Client: An aspartate on a helix sits amid the nanobody's contacts at this site, on an N-acetyltransferase domain-containing protein. The target sequence is: MSIEYKINHPITADQFISLLADSTLGERRPIQDRDCMMGMISNSNLTVSAWDSEKLVGISRCMTDFHYACYLSDLAVSEKYQKLGIGKRLQILTQDQLGPRCKLILIAAPAANSYYEQIGFSNNPRCWVLERDASIHS

The starting nanobody is: EVQLQASGGGLVQPGGSLRLSCAASGITVSFYLMSWYRQAPGKQREVVATITIAGNTFYQDSVEGRFTISRDMAKNTVYLQMNSLKPEDTAVYFCNARLSRNEPLQYWGQGTQVTVSS

Folding the sequences together gives this model.
Amino acid sequence: MSIEYKINHPITADQFISLLADSTLGERRPIQDRDCMMGMISNSNLTVSAWDSEKLVGISRCMTDFHYACYLSDLAVSEKYQKLGIGKRLQILTQDQLGPRCKLILIAAPAANSYYEQIGFSNNPRCWVLERDASIHS
Amino acid sequence: EVQLQASGGGLVQPGGSLRLSCAASGITVSFYLMSWYRQAPGKQREVVATITIAGNTFYQDSVEGRFTISRDMAKNTVYLQMNSLKPEDTAVYFCNARLSRNEPLQYWGQGTQVTVSS
């Protein structure tokens, strides 16, 4: 089995939805909202994708300026392909596209916190989230 | 067999320009991190410019604004346009290809000498 990695290779919304549905991340993304899923894939400017022949089996989907900040919004690997190092490889290749001052930033699923620490991420308790239906006060 | 053929070096006066070329065979340049390195006498080889697989470019501070890395997919060639050359740019220049910064496998071109003197 040979996994091929591609940088900014075109990915259809159907491929993206199917991958998320086959991974643990699908429960944490609005995969039933096709317009949202299309917007996510079409408006991200850095993707690293993993392929088993024609099948999309992993993705790192980012929004970045390449120079200072890179937000890794989706890191997903198909369940059947987990524990093969694909998730780590996707992140290494993502970082390879970024400049020397560019941070790779993510919000981990609760169960994944120890994983990111083990592979070299620093915990940062200064993350603040405003939900879309919340108001900025005063 | 992978080959990187670097050319375009020469003798130039301060303020002058040169364009280096790195013609590749055995790889496709858009699938690799492509870099130019330079080595001045008595100094360590250092990265000067990189074009990533995604197409973004990064430069050493001392050359930013003067040097431009680019690639031509049709010719499978990477360029380094060097403008406003200074004596401190004098070095042997090498092109390099690698899939990832974390991989030991890399390909190097032959060096091409750039000399900037009055």

How do they meet?

Consultant: The binder's Leu33, Ser100 and Arg101 converge on that aspartate, target Asp96. Along the same helix, binder Asn102 rests against Ile92 and Glu103 forms a salt bridge with Arg89. CDR2 covers the target's Gln97, Ile7 and a loop patch around Phe66. Numbering runs sequentially along each chain. All the structures and binding changes we discuss are computed predictions, not observations.

Client: What does T57A do?

Consultant: It is predicted to improve binding and enters the baseline. Thr57 in CDR2 only grazes target His67, and alanine makes no lasting contact, so the contacts leave the gain unexplained.

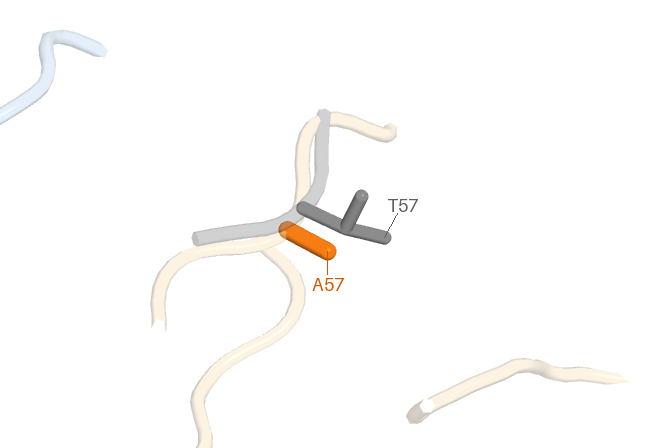
T57A, with no target residue near enough to draw; close-ups show old side chains in gray, new ones in orange and target residues in blue. These views use one predicted model apiece and draw its polar contacts as dashes; the text goes by what most predictions agree on, which may be fewer bonds.

Client: And T52P?

Consultant: Predicted binding is about the same, so the baseline stays. Proline lies against target Gln97 as threonine does, suggesting that this CDR2 position needs no hydroxyl.

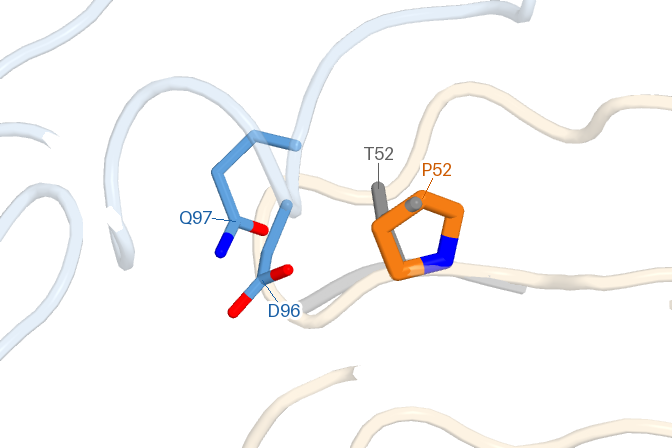
T52P beside target Asp96 and Gln97.

Client: What about T52N+A54H+E103F?

Consultant: That gives a large predicted loss, with no reliable placement on the target. Binder Thr52 and Ala54 normally nestle against Gln97, where larger residues may crowd, and Phe103 cannot pair with Arg89. Any of these could be responsible.

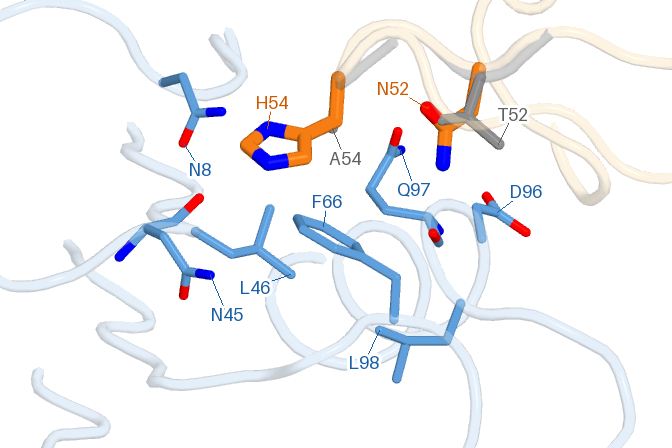
A54H and T52N near target Leu46, Phe66 and Gln97.

Client: How does N102A+E103D fare?

Consultant: It is predicted to bind more tightly and becomes the baseline. In CDR3, Ala102 touches target Ile92 more lightly than asparagine does, while Asp103 keeps the Arg89 salt bridge. A shorter acid may hold that pairing with less flexibility, but neither change is isolated.

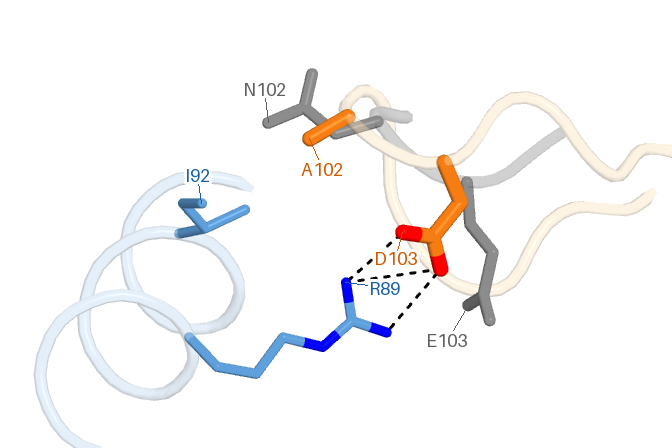
E103D and N102A with target Arg89 and Ile92.

Client: Next is L33K+S100P.

Consultant: Predicted binding is much weaker, and the binding arrangement becomes uncertain. Both positions normally meet target Asp96. Proline lacks the hydroxyl of Ser100, a hydrogen-bond partner, and lysine, despite its complementary charge, may not pack as Leu33 does in CDR1.

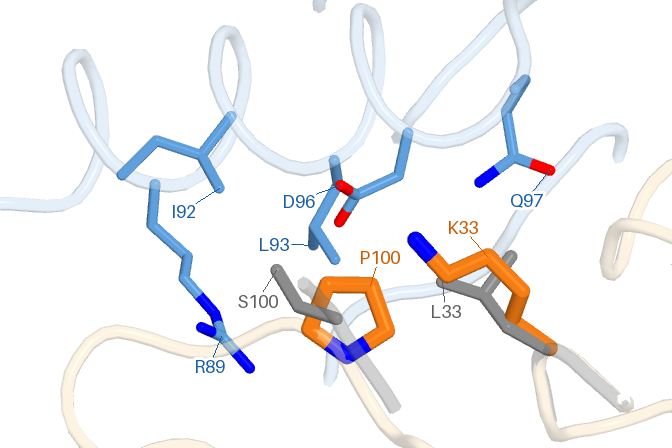
S100P and L33K around target Asp96 and Gln97.

Client: What happens with L33F+I53S+F58Y+R101K?

Consultant: The combination is predicted to impair binding severely, leaving no dependable pose. It alters the binder's packing on Asp96 through Leu33, on Ile7 through Ile53, and on Phe66, His67, Leu98, Gly99 and Pro100 through Phe58. It also replaces Arg101, which hydrogen-bonds and pairs with Asp96. No single cause stands out.

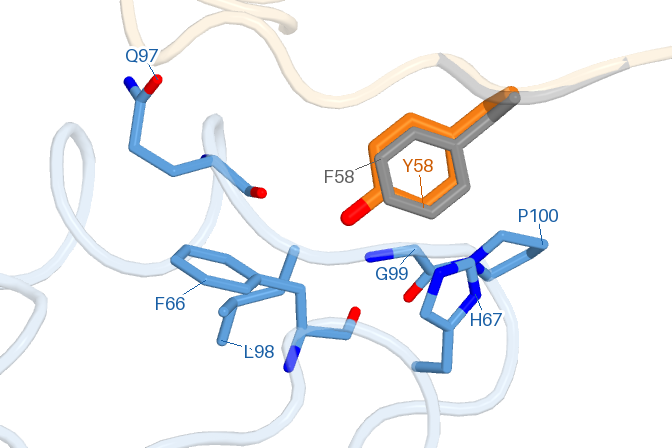
F58Y among target Phe66, His67 and Gln97 through Pro100.

Client: And L33E alone?

Consultant: The predicted loss is large, and the complex is no longer well defined. Leu33 packs against target Asp96, so glutamate would put one acid beside another, probably causing repulsion.

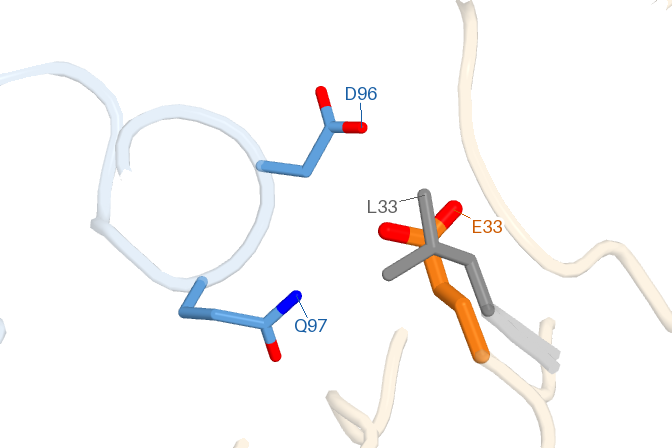
L33E next to target Asp96 and Gln97.

Client: How about L33I+L99I+D103N?

Consultant: This design is predicted to bind far more weakly, without a trustworthy pose. The leucine swaps are conservative: binder Leu33 rests on Asp96, and Leu99 only brushes Leu93 and Asp96. Removing the charge opposite target Arg89 looks more suspect, though this design cannot separate them.

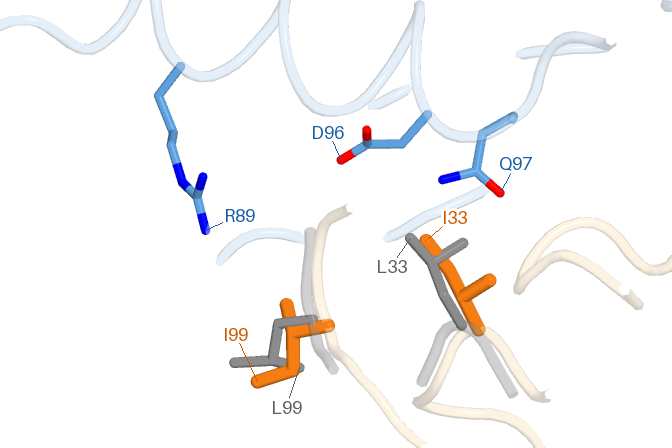
L33I and L99I with target Arg89, Asp96 and Gln97.

Client: What of A54L+N56S+F58Y?

Consultant: Predicted binding is far weaker, and the placement is unresolved. Leucine adds bulk where the backbone of binder Ala54 hydrogen-bonds to Gln97, serine shortens the side chain lying on Phe66, and tyrosine adds a hydroxyl to a closely surrounded ring. Each might disturb CDR2.

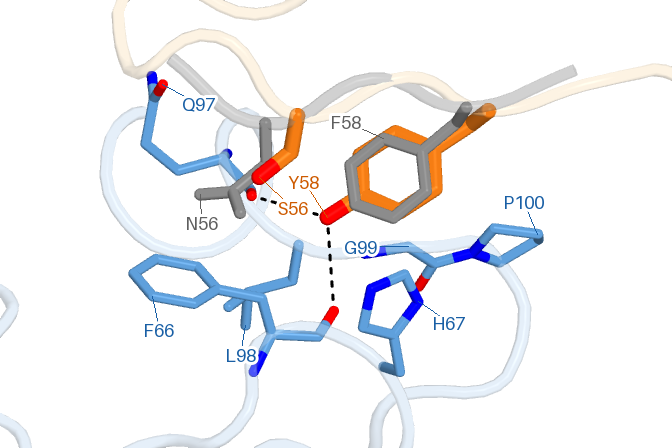
F58Y and N56S near target Phe66, His67 and Leu98.

Client: Then A54Q+A102I?

Consultant: It is predicted to impair binding greatly, with no settled pose. Both binder alanines grow, one against Gln97 and the other near Ile92. Every larger residue so far at 54 accompanies a loss, hinting at limited room, but always alongside other changes.

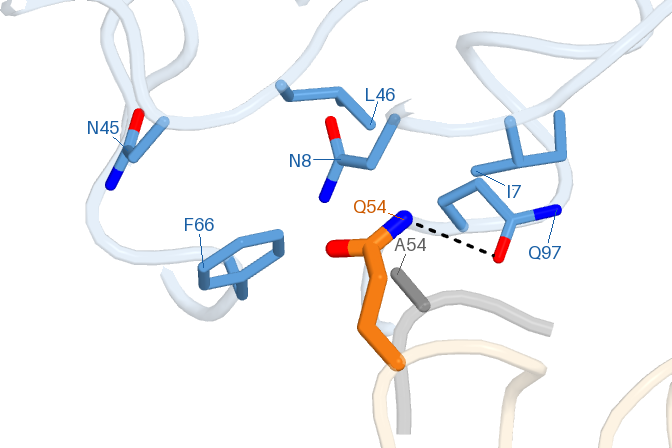
A54Q near target Ile7, Leu46, Phe66 and Gln97.

Client: What does D103N do by itself?

Consultant: It brings a large predicted loss, and the binder has no convincing placement. Asparagine is nearly the shape of aspartate but neutral, so the salt bridge to target Arg89 appears essential. This change could suffice to explain the L33I+L99I+D103N result.

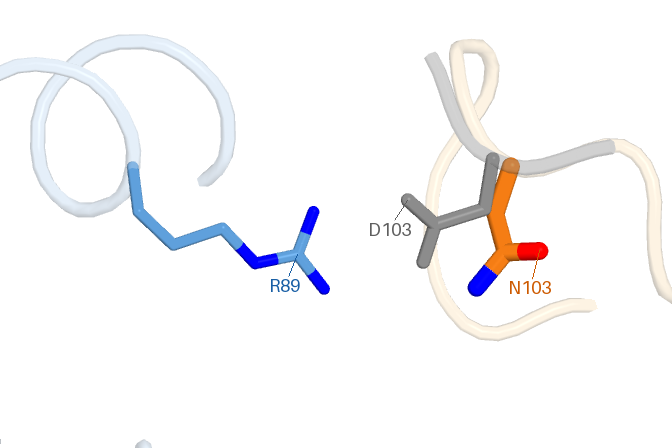
D103N opposite target Arg89.

Client: And L33F+N56V+F58L+D103G?

Consultant: Predicted binding is much weaker, with an uncertain pose. Glycine removes the acid facing target Arg89, probably enough on its own. That leaves us little to conclude about the larger residue beside Asp96 or the aliphatic ones at the Phe66 patch.

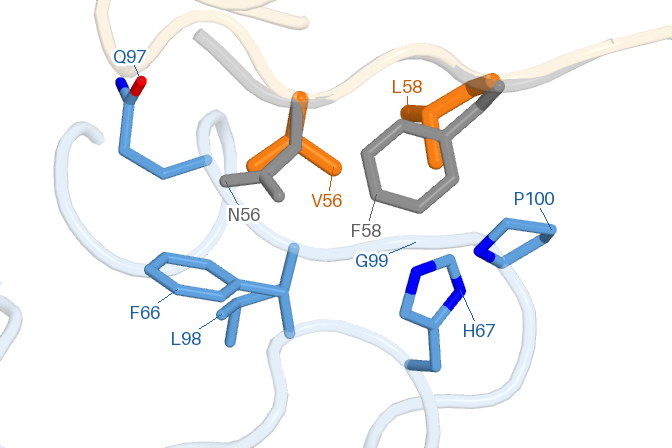
F58L and N56V by target Phe66, His67 and Leu98.

Client: How does F58H compare?

Consultant: It is predicted to bind far more weakly, and no clear arrangement emerges. Binder Phe58 spans the target's Phe66, His67 and Leu98 through Pro100. Histidine keeps a flat ring, but a smaller, more polar one, which probably suits this largely nonpolar surface poorly.

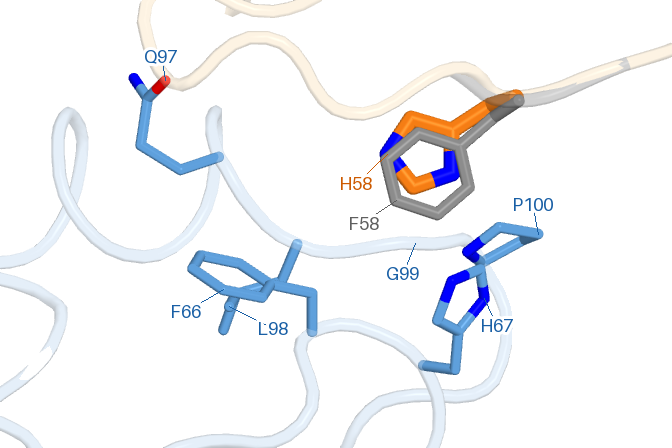
F58H amid target Phe66, His67 and Gln97 through Pro100.

Client: What about T52K?

Consultant: A large loss is predicted, with the pose in doubt. Compact threonine and proline both fit against target Gln97, so a long, charged side chain probably lacks room or is costly to bury there.

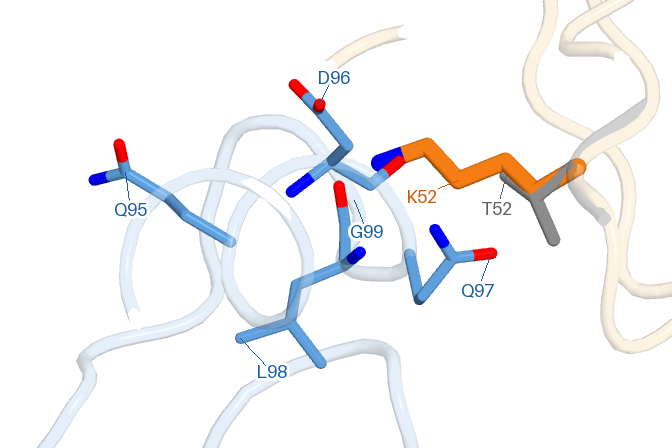
T52K alongside target Gln95 through Gly99.

Client: Next comes T52P+N56I+L99E+R101F.

Consultant: Predicted binding is stronger, and this becomes the baseline. Binder Pro52 stays on Gln97, and Ile56 offers Phe66 a nonpolar partner. Glu99 skims Leu93, Asp96 and now Arg89, perhaps adding some attraction. Phe101 gives up arginine's salt bridge to Asp96 but keeps the packing and its own backbone hydrogen bond. That bridge is thus dispensable here, although no one change can take the credit.

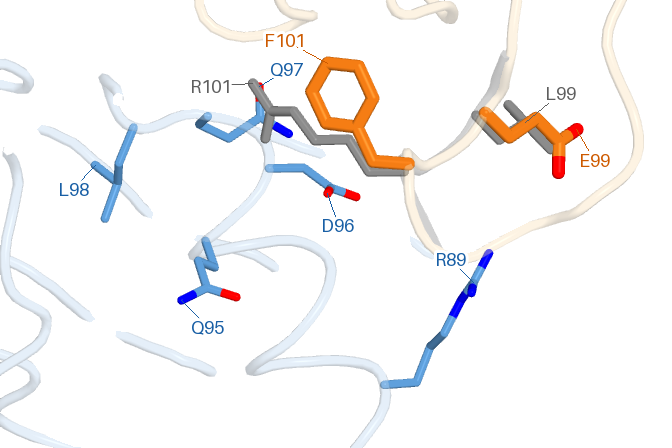
R101F and L99E with target Arg89, Asp96 and Gln97.

Client: And L33I+I56V+L105K?

Consultant: This is a predicted gain, and all three changes join the baseline. Binder Ile33 keeps the packing on Asp96, and Val56 meets His67 as well as Phe66, perhaps fitting more neatly. Position 105 in CDR3 has no persistent target contact before or after, so the contacts cannot explain any contribution from it.

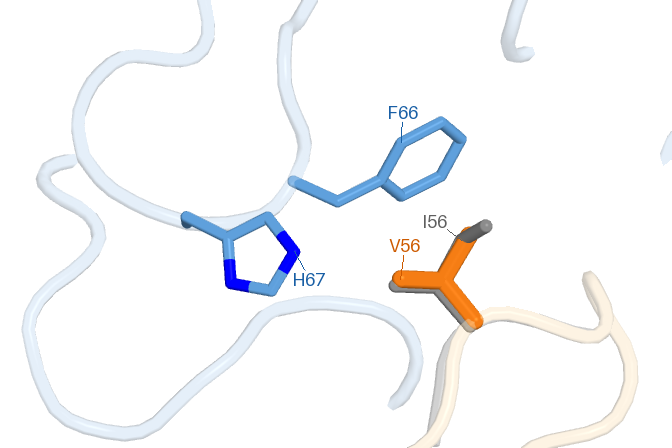
I56V against target Phe66 and His67.

Client: What does A57Q+F58I+S100W+F101R give?

Consultant: It is predicted to impair binding sharply, leaving no credible pose. Isoleucine removes the ring from the Phe66 patch, and bulky tryptophan replaces the serine bonded to Asp96. Those seem likelier causes than glutamine at the fringe near target His67, or the return to Arg101, which earlier baselines accommodate.

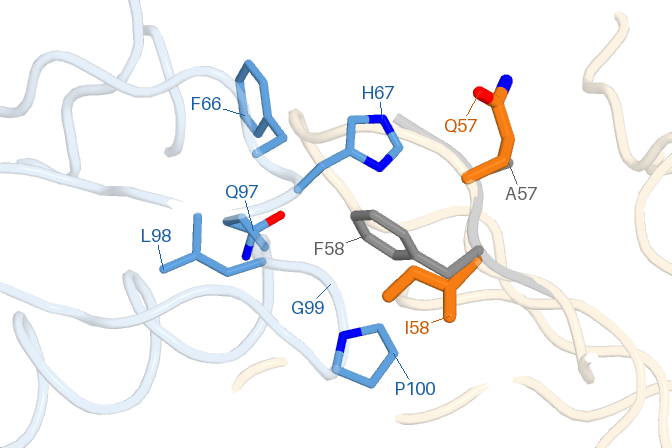
F58I and A57Q near target Phe66, His67 and Leu98.

Client: And V56P+F58H+F101R+D103E?

Consultant: Predicted binding is far weaker, and the placement is unreliable. F58H alone already gives such a loss, and proline may distort CDR2 beside target Phe66 and His67. Binder Arg101 and Glu103 form salt bridges to Asp96 and Arg89 in the starting design, so they are less likely causes.

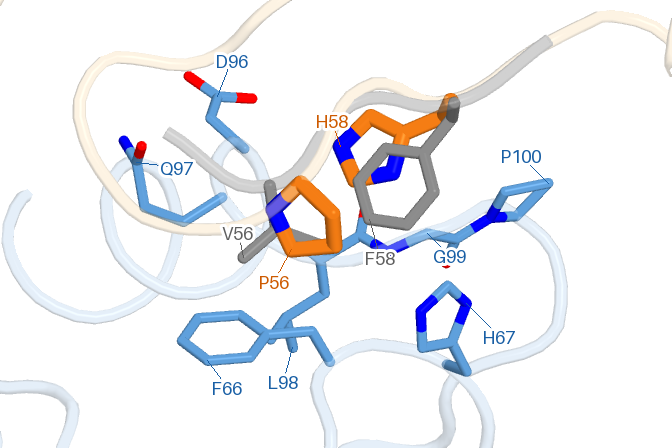
F58H and V56P near target Phe66, His67 and Leu98 through Pro100.

Client: Which design comes out best overall?

Consultant: The one carrying L33I+T52P+N56V+T57A+L99E+R101F+N102A+E103D+L105K. It is predicted to bind far more tightly than the start, with a confidently modelled interface. Its sequence is: EVQLQASGGGLVQPGGSLRLSCAASGITVSFYIMSWYRQAPGKQREVVATIPIAGVAFYQDSVEGRFTISRDMAKNTVYLQMNSLKPEDTAVYFCNARESFADPKQYWGQGTQVTVSS

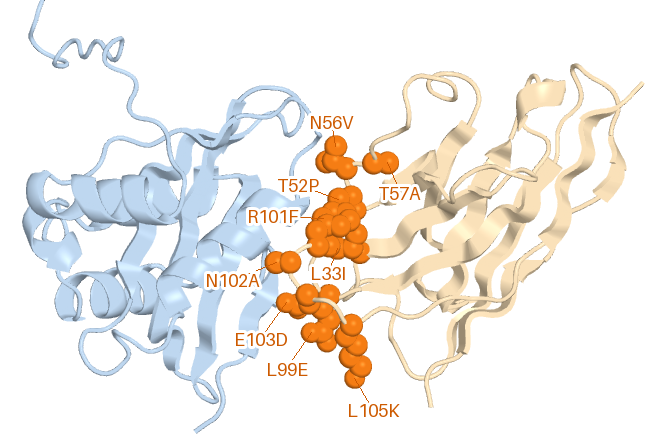
The final complex, with the target pale blue, the binder pale orange and side chains that differ from the start as orange spheres.

Client: So what does this target want from a binder?

Consultant: The predictions favor an acid at binder position 103 to pair with Arg89, and phenylalanine at 58 on the patch around Phe66. Around target Asp96, they favor leucine or isoleucine at 33, a hydrogen-bonding serine at 100, and a residue at 101 that packs and bonds through its backbone, with no need for positive charge.

Target Gln97 suits compact threonine or proline at 52 and backbone hydrogen bonds from Ile53 and Ala54, with Ile53 also covering target Ile7. The best design adds valine at 56 against Phe66 and His67, alanine at 57, and alanine at 102 resting on Ile92.

The clearest things to avoid are a neutral residue at 103, histidine at 58, an acid at 33 and lysine at 52. Enlarging 54 or replacing Ser100 also looks unfavorable, though that evidence comes only from combined changes.